Substitutions at the interface of an antibody Fv and a Methanocella DUF2769 protein

The target was a DUF2769 domain-containing protein from Methanocella, possibly just one domain of it: MATPQENDENYNACICNGCPSFPGNDKKLYCARGKSDKKIVMEGCICPAGCPVYAQHKLRDMYYCINGKAK

The starting binder was an antibody Fv: VH: QVQLQQSGPGLVKPSQTLSLTCGISGDSIKSIYDYWNWLRQSPSRGLEWLGRTLYFNEWLNDYAVSMKSRITINPDTSRNQFSLQLNSVTPEDTAVYYCARIDFELDRDHFLAFDVWGRGTLVTVSS VL: QSVLTQPPSASGTPGQRVTISCSGSSSIIRQPFVNWYQQVPGKPPKLLIYYSKKRTSGVSDRFSGSKSGTSASLAISGLQSEDEADYYCEAFDPKEYTYVFGGGTKLTVL

This is the structural model for those sequences.
């Protein structure tokens, strides 16, 4: 299990901006870039269900937007 | 639009391997927005997800925990299809088998849902 | 045990409103959304509702979905005989890393 890289391929595949918890007008790819600087209202996490970056890197946690980079 | 066409035998003997194929038209199996899935449905178990394959830099496969020891899903890029192999079948594997797509492209009217289904293949496991 | 629980049957008369519930463990039902499918006998499931409350193209506005706390609901208003079918909810279980379907609800239009 490895931290995803900050590259265009991962950024384009990231689905965080379709998540109900996404704060709007924010970075995405939190699993690689670290937690959001905005307040997150926890409305659920879609990463395990459908994120190809999550799948490829065999991530196991949720809410990287709150908790920070994948380890 | 996108259509899924299933093929494979409808009768399999116990202890043998169940093999099915799903052809894709109107989309590429290597599309980065699509997961290609196998499911099954029986009166006793209802709808069950078996596993999926997708291409993102490499082929990524995920299988239901209950199926991991017996299942293989193989993509075939040249034929734009993907297969299901289920080893060591028993009568409890009798079901209608479906292939289906999940699409994760945003702003679609089906985000992260099984939006396209094959017509189903009844597979009976019996001597 | 990843289980989504639905009533096994529901019924109504034409023109009425019927609600079908879907509940499960906190790990499943606390997911961001639940999907709903209609299945007519002899055919594959058909997507009705995704993202808990959004209708896919071609689905009547008589169908609506909602999700609150540990449960989700599908509502059918203006019930018609063609609505007689099986209905399934579905959600992803991140603990078991699997898609889970409810047991299904057989809707009868009286």
């Amino acid at each position: 299990m490895a931290t995803p890289q900050e590259n265009d391929e991962n950024y384009n595949a990231c689905i965080c901006n379709g998540c109900p918890s996404f704060p709007g007008n924010d970075k995405k790819l939190y699993c690689a870039r670290g937690k959001s600087d905005k307040k997150i209202v926890m409305e659920g996490c879609i990463c395990p269900a459908g994120c190809p970056v999550y799948a490829q890197h065999k991530l196991r946690d949720m809410y990287y937007c709150i908790n920070g980079k994948a380890k | 639009q996108v259509q899924l066409q299933q093929s494979g035998p409808g009768l399999v003997k116990p202890s043998q391997t169940l093999s099915l194929t799903c052809g894709i038209s109107g989309d590429s199996i290597k599309s980065i927005y699509d997961y290609w899935n196998w499911l099954r449905q029986s009166p006793s178990r209802g709808l069950e997800w078996l596993g999926r394959t997708l291409y993102f830099n490499e082929w990524l496969n995920d299988y239901a925990v209950s199926m991991k020891s017996r299942i293989t899903i193989n993509p075939d890029t040249s034929r734009n299809q993907f297969s299901l192999q289920l080893n060591s079948v028993t009568p409890e594997d009798t079901a209608v088998y479906y292939c289906a797509r999940i699409d994760f492209e945003l702003d679609r009217d089906h985000f992260l849902a099984f939006d396209v289904w094959g017509r189903g293949t009844l597979v009976t496991v019996s001597s | 045990q990843s289980v989504l629980t639905q009533p096994p049957s529901a019924s109504g008369t034409p023109g009425q409103r019927v609600t079908i519930s879907c509940s499960g463990s906190s790990s499943i039902i606390r997911q961001p959304f639940v999907n709903w499918y209609q299945q007519v006998p002899g055919k594959p499931p058909k997507l009705l509702i995704y993202y808990s409350k959004k209708r896919t193209s071609g689905v009547s506005d008589r169908f609506s979905g909602s999700k609150s706390g540990t449960s989700a609901s599908l509502a059918i208003s203006g019930l018609q005989s063609e609505d007689e079918a099986d209905y399934y909810c579905e959600a992803f279980d991140p603990k078991e890393y699997t898609y889970v379907f409810g047991g299904g609800t057989k809707l009868t239009v009286l």

Heavy-chain residues carry the prefix H:, light-chain residues L:, and target residues none, with each chain numbered sequentially. All structures and binding changes here came from a model's predictions, not from measurement.

The site centred on a small-residue stretch, Pro48, Ala49, Gly50 and Pro52. Ala55 and Gln56 lay toward heavy-chain CDR2, Ile15, Asn17 and Gly18 toward heavy-chain CDR3, and loop residues such as Cys45, Ile46 and Met62 toward the light chain. Each trial altered the parent sequence, meaning the best design up to that point.

Trial 1 combined H:Y35R, L:Y51S and L:F92L. The two tyrosines had hydrogen-bonded to the backbones of Gly50 and Gly18, respectively, and L:Phe92 had rested on Pro48 and Ala49. Predicted binding after these substitutions was weaker. The arginine kept the bond but no longer lay against Gly50, and the serine lost contact, so the missing ring surfaces may have mattered.

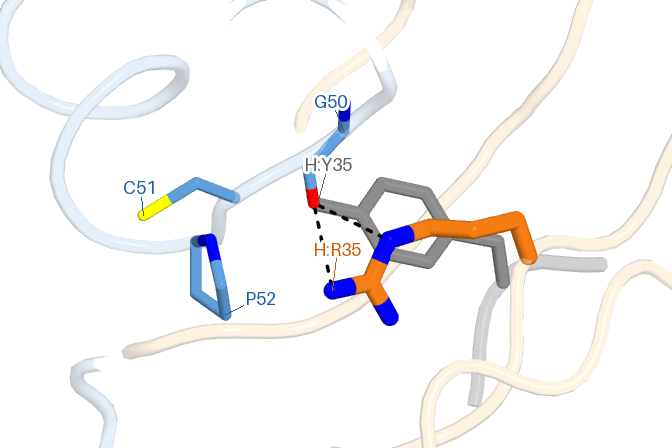
H:Y35R beside Gly50, Cys51 and Pro52, with the old side chain gray, the new one orange and target residues blue. Here and below, any dashes link polar atoms that lie close in one sampled model; the text goes by what most predictions agree on, which may be fewer bonds.

Trial 2 made H:R52L, H:L106M and L:Y97Q. H:Arg52 had bonded to the Ala49 backbone, H:Leu106 had covered Asn17 and Gly18, and L:Tyr97 had met Pro48. The set was predicted to disfavor binding. Methionine preserved its contacts, but glutamine only grazed the target, and leucine, lacking a side-chain donor, could not replace the arginine's bond.

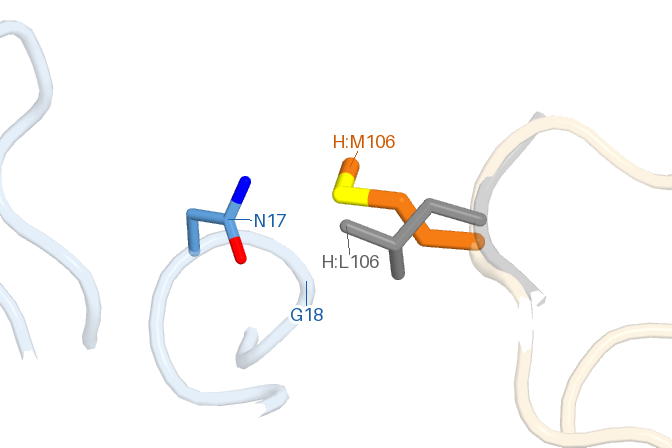
H:L106M near Asn17 and Gly18.

Trial 3 brought in L:R30Q, L:F33Y and L:Y51R, where the old residues had brushed Gly44, touched Ile46, and held Gly18 and Pro20, respectively. The variant was no different from the parent sequence in modelled binding, and was set aside. L:Tyr33 took over the Gly18 bond and Pro20 contact from position 51, which probably offset their loss.

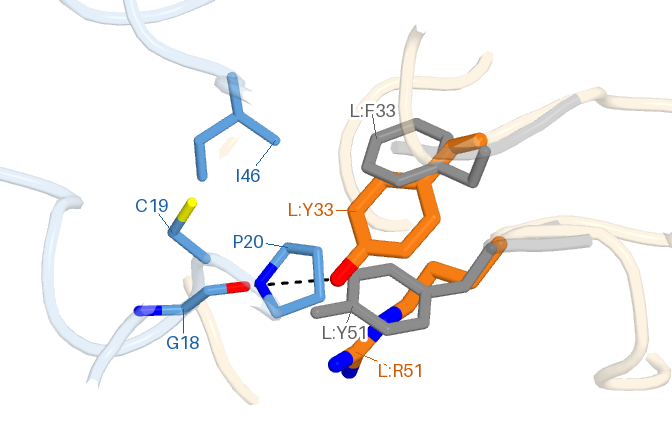
L:F33Y and L:Y51R with Gly18, Pro20 and Ile46.

Trial 4 paired L:F33Y, again at the Ile46 contact, with H:L60V and L:Y99F. H:Leu60 had leaned on Ala55 and Gln56, and L:Tyr99 had bonded to the Ala49 backbone. With these made, binding was expected to be comparable, and the parent sequence stayed. Valine kept both contacts. The L:Tyr99 and L:Tyr51 bonds disappeared, perhaps balanced by a new one from H:Tyr33 to Ala13.

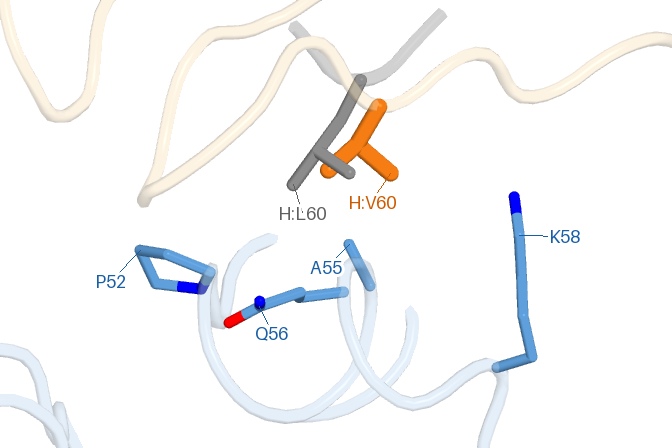
H:L60V beside Ala55 and Gln56.

Trial 5 took H:Y35F and L:Y99F, removing the hydroxyls bonded to Gly50 and Ala49, along with H:F56L. H:Phe56 had spanned Glu9, Ala13, Pro52, Val53 and Gln56. This variant was predicted to bind more weakly than the parent sequence. Both hydroxyl bonds went, and leucine missed Glu9 and Val53, apparently too small for that broad patch.

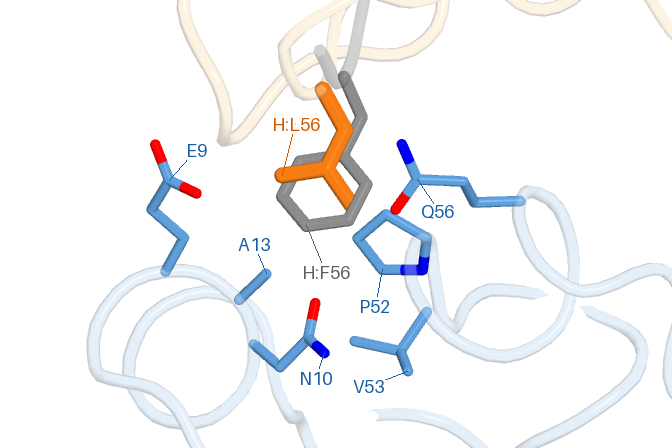
H:F56L among Glu9, Ala13, Pro52, Val53 and Gln56.

Trial 6 repeated H:F56L on that patch, adding L:Y51M at Gly18 and Pro20 and L:F92V at Pro48 and Ala49. The resulting binder was a weaker predicted hit. Leucine reached only Pro52 and Gln56, methionine lost the Gly18 bond, and valine left Pro48. Giving up three aromatic rings probably thinned the interface.

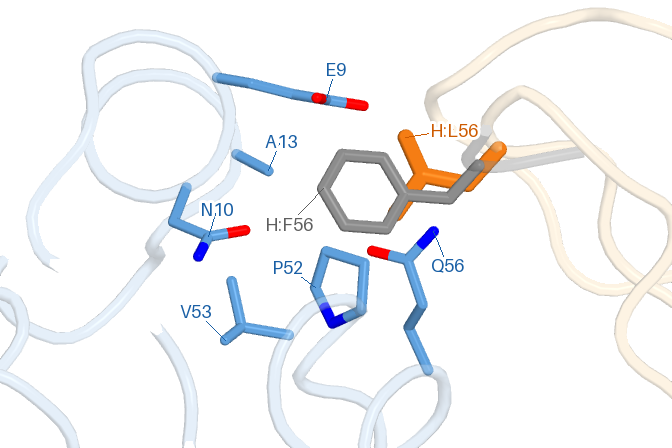
H:F56L facing Ala13, Pro52 and Gln56.

Trial 7 introduced H:R52Q at the Ala49 bond, H:L106I at Asn17 and Gly18, and L:P32I, whose proline had lain across Pro20, Gly44, Cys45 and Ile46. Computed binding afterwards was weaker. L:Ile32 sat against Met62 instead, and L:Gln31 gained a backbone bond to Cys45. However, backbone bonds to Ala49, Gly50 and Gly18 were lost, plausibly outweighing that gain.

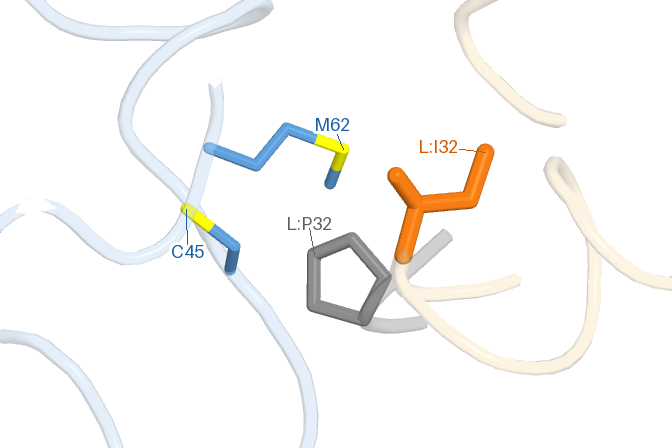
L:P32I near Cys45 and Met62, with the old binder laid onto the new pose.

Trial 8 made H:Y33S, H:L106P and L:P32G. H:Tyr33 had no stable contact, H:Leu106 had covered Asn17 and Gly18, and L:Pro32 had lain over the Gly44 to Ile46 stretch. Together they were predicted to favor binding, and the variant became the parent sequence. H:Pro106 met Ile15 and Gly18, while L:Gln31 paired backbones with Cys45 and reached Met62. Glycine may have let that loop settle without disrupting the central bonds, though no substitution was tested alone.

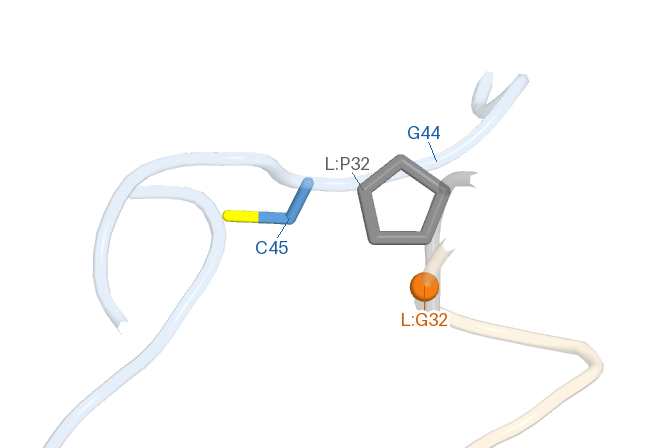
L:P32G near Gly44 and Cys45, with the old binder laid onto the new pose.

Trial 9 combined H:E105K, H:L112V and L:Q31L. H:Glu105 had made no lasting contact, H:Leu112 had touched Ile46 and Gly50, and L:Gln31 had engaged Cys45, Met62 and Tyr63. The variant was a stronger modelled binder, and all three were carried forward. Valine added Ala49, and leucine kept the backbone bonds while offering Met62 and Tyr63 a likely more suitable nonpolar surface. Lysine showed no contact to explain any contribution.

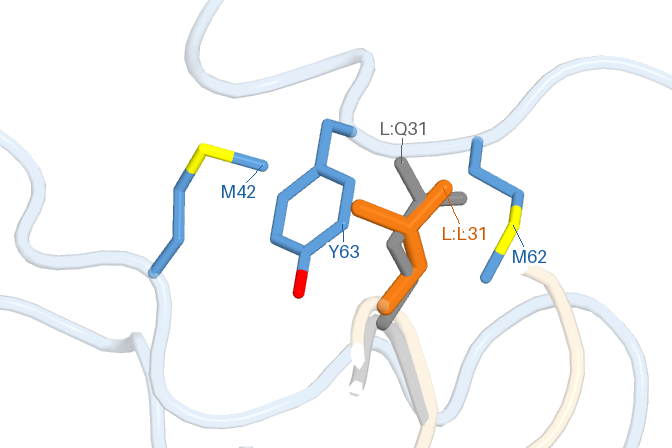
L:Q31L with Met42, Met62 and Tyr63.

Trial 10 brought H:L54F, H:F104P and H:H110N. The old residues had skimmed Pro52, covered Ile15 and Pro52, and touched Gly18, respectively. With these made, binding was expected to be better, and this became the parent sequence. H:Phe54 reached Ala55, H:Pro104 lay on Ile15 and Gly50, and H:Asn110 lost contact. H:Pro106 gained Asn17 and Gly18, and H:Ser33 gained Pro52, suggesting that a more compact, stiffer CDR3 seated more closely.

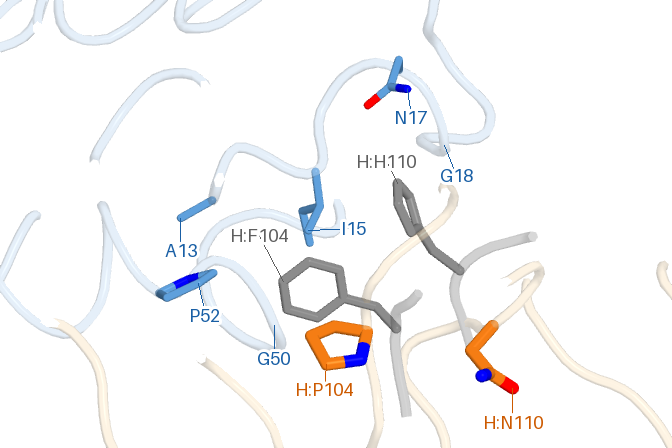
H:F104P and H:H110N around Ile15, Gly18, Gly50 and Pro52.

Trial 11 tested H:Y35L at the Gly50 bond, H:F54Y at Ala55, and L:G32L, where glycine had only skirted Glu43 to Cys45 and Met62. The variant was expected to show weaker binding than the parent sequence. L:Leu32 added contacts with Cys45, Pro48 and Met62, and H:Tyr54 kept Ala55. But the Gly50 bond vanished and neighbouring light-chain residues left Pro48 and Ala49, so the extra bulk may have displaced useful contacts.

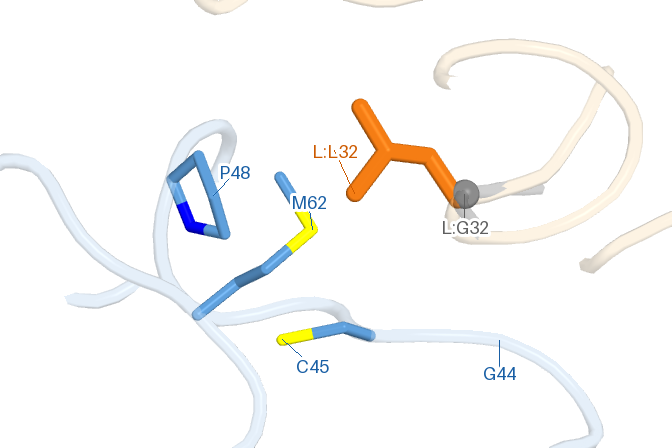
L:G32L with Cys45, Pro48 and Met62.

Trial 12 made H:P104S, H:P106L and L:R30E. The prolines had together covered Ile15, Asn17, Gly18 and Gly50, while the arginine had no regular partner. This binder was a weaker predicted hit. Serine bonded to Gly50 but left Ile15, leucine left Gly18, and H:Arg52 lost its Ala49 bond. The prolines may have been holding the loop in a useful shape.

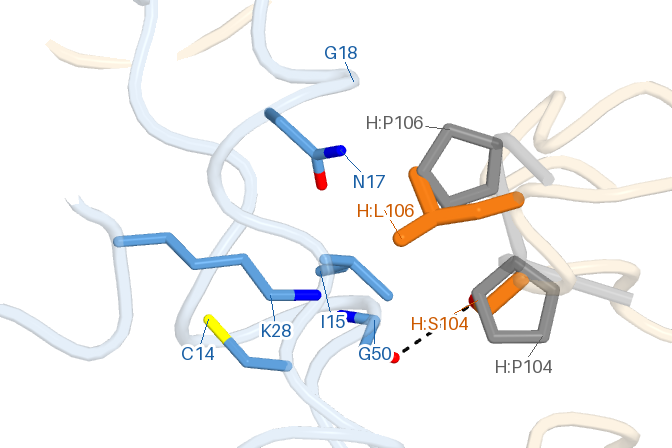
H:P106L and H:P104S near Ile15, Asn17, Gly18 and Gly50.

Trial 13 joined H:Y35F, at Gly50, to L:L31Q and L:G32S. L:Leu31 had engaged Cys45, Met62 and Tyr63, with the adjacent glycine hardly in contact. Modelled binding after these substitutions was weaker. Phenylalanine lay on Gly50 and Pro52 without a hydrogen bond, glutamine lost Tyr63, and L:Phe33 shifted off Ala49. Either the missing hydroxyl or the altered light-chain loop could have been responsible.

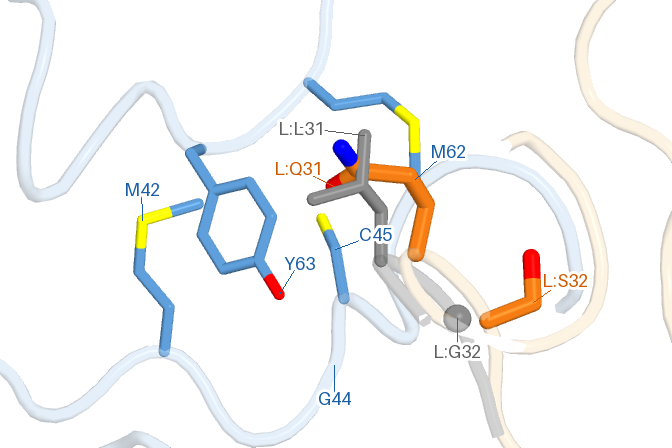
L:L31Q and L:G32S with Cys45, Met62 and Tyr63.

Trial 14 used H:Y35R, H:K105R and L:G32Q, replacing the Gly50 partner and two residues marginally touching Ile15 and the Cys45 loop. The set was predicted to disfavor binding. H:Arg35 found no stable contact, and L:Gln32 took up Met62 as L:Leu31 lost it. L:Phe33 again left Ala49, as it had with leucine or serine replacing the glycine, which suggested little room there.

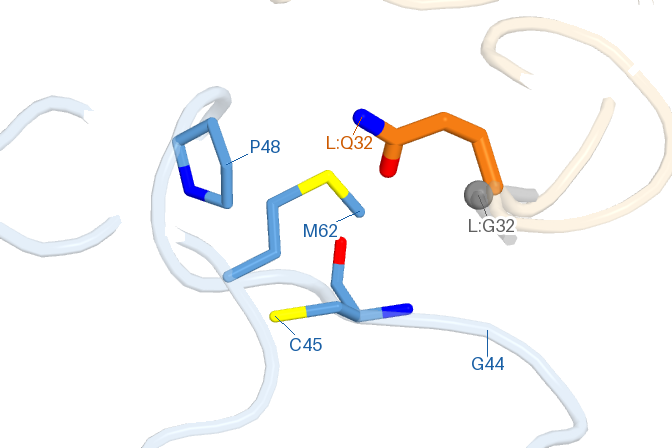
L:G32Q beside Cys45, Pro48 and Met62.

Trial 15 combined H:F56L on the patch around Pro52, H:P104S at Ile15 and Gly50, and L:Y99F at the Ala49 bond. The variant was a weaker computed binder than the parent sequence. Leucine again missed Glu9 and Val53, and H:Asn57 switched its bond from Gln56 to Glu9. Serine bonded to Gly50, but evidently did not make up for the reduced coverage and the lost tyrosine bond.

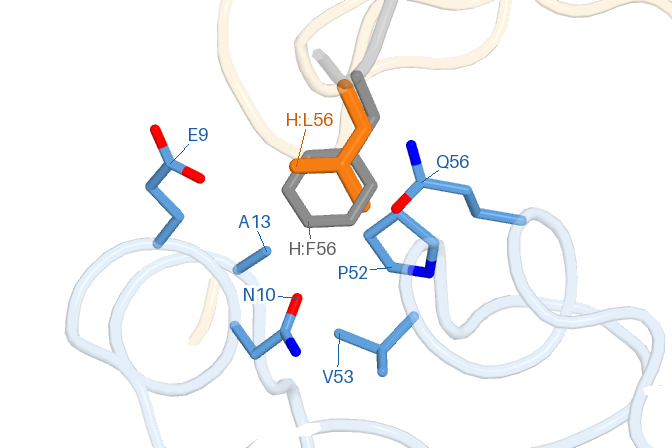
H:F56L with Glu9, Ala13, Pro52, Val53 and Gln56.

Trial 16 made H:R52D at the Ala49 bond, H:F56E on the patch around Pro52, and L:S27P at a glancing contact with Met62. With these made, binding was expected to be far poorer. Aspartate could not donate to a backbone carbonyl, and glutamate kept only Pro52 and Gln56, placing charge on a largely nonpolar surface near acidic Glu9. H:Asn57 and H:Glu58 also lost their Gln56 bonds, probably compounding the damage.

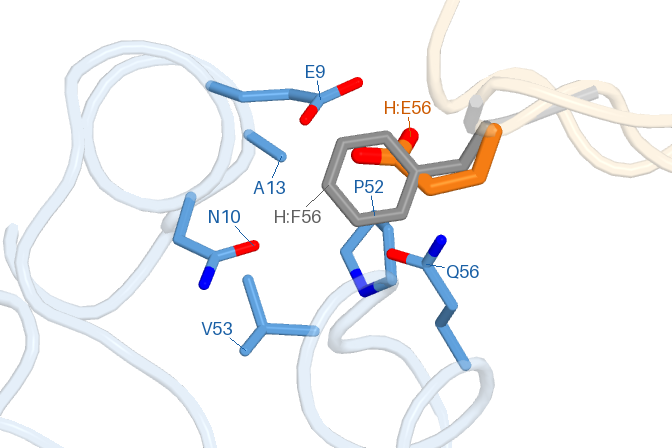
H:F56E among Glu9, Ala13, Pro52 and Gln56.

Trial 17 introduced H:P106Y, L:Y97W and L:Y99N. The proline had covered Ile15, Asn17 and Gly18, L:Tyr97 had rested on Tyr54, and L:Tyr99 had held Ala49. The variant was predicted to bind more weakly. Tryptophan added Pro48, but H:Tyr106 left Ile15, and asparagine, likely too short, lost both the bond and the packing at Ala49.

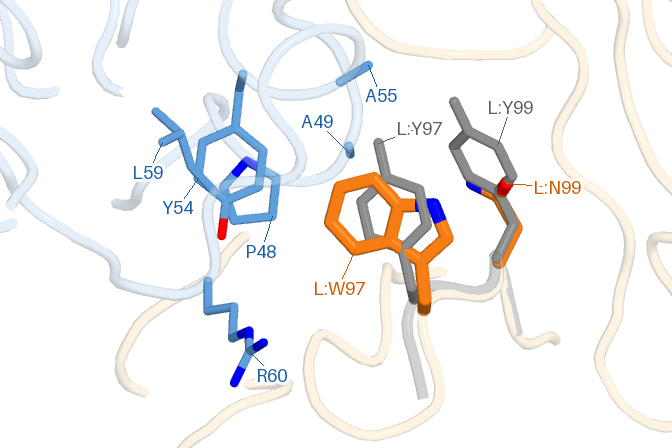
L:Y97W and L:Y99N with Pro48, Ala49 and Tyr54.

Trial 18 put H:Y35N and H:R52L at the Gly50 and Ala49 bonds, with L:Y97W at Tyr54. This binder was a far weaker predicted hit. Tryptophan reached Tyr54 and Arg60, but asparagine scarcely met the target and leucine had no lasting contact. Removing two adjacent backbone anchors at once probably explained the size of the drop.

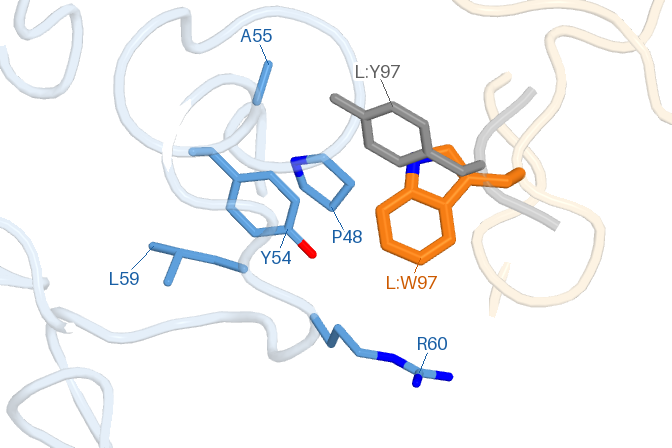
L:Y97W beside Tyr54 and Arg60.

The best design overall came from trial 10 and was predicted to bind far better than the start, with a confidently modelled interface. It carried H:Y33S, H:L54F, H:F104P, H:E105K, H:L106P, H:H110N, H:L112V, L:Q31L and L:P32G.

Its sequence was: VH: QVQLQQSGPGLVKPSQTLSLTCGISGDSIKSISDYWNWLRQSPSRGLEWLGRTFYFNEWLNDYAVSMKSRITINPDTSRNQFSLQLNSVTPEDTAVYYCARIDPKPDRDNFVAFDVWGRGTLVTVSS VL: QSVLTQPPSASGTPGQRVTISCSGSSSIIRLGFVNWYQQVPGKPPKLLIYYSKKRTSGVSDRFSGSKSGTSASLAISGLQSEDEADYYCEAFDPKEYTYVFGGGTKLTVL

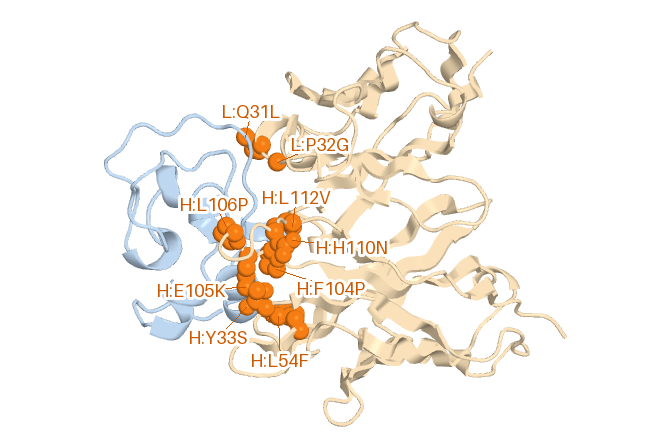
The whole final complex, with the target pale blue, the binder pale orange and side chains that differ from the start as orange spheres.

What did this target want? Since substitutions always came in groups, the preferences are inferences. The predictions favored long hydrogen-bond donors reaching the Ala49 and Gly50 backbone, above all H:Tyr35 and H:Arg52, and a broad nonpolar ring at H:Phe56, with H:Asn57 and H:Glu58 holding Gln56. Every variant that replaced H:Tyr35, H:Arg52 or H:Phe56 fared worse. L:Tyr99 supported Ala49, although one variant tolerated losing its hydroxyl, and L:Phe92 covered Pro48 and Ala49.

Around that core, the predictions favored compact residues in heavy-chain CDR3, namely H:Pro104, H:Pro106 and H:Val112, and nonpolar L:Leu31 against Met62 and Tyr63, followed by L:Gly32. They argued against acidic residues at H:52 and H:56, a side chain at L:32, and trading the central backbone bonds for extra contacts at the rim.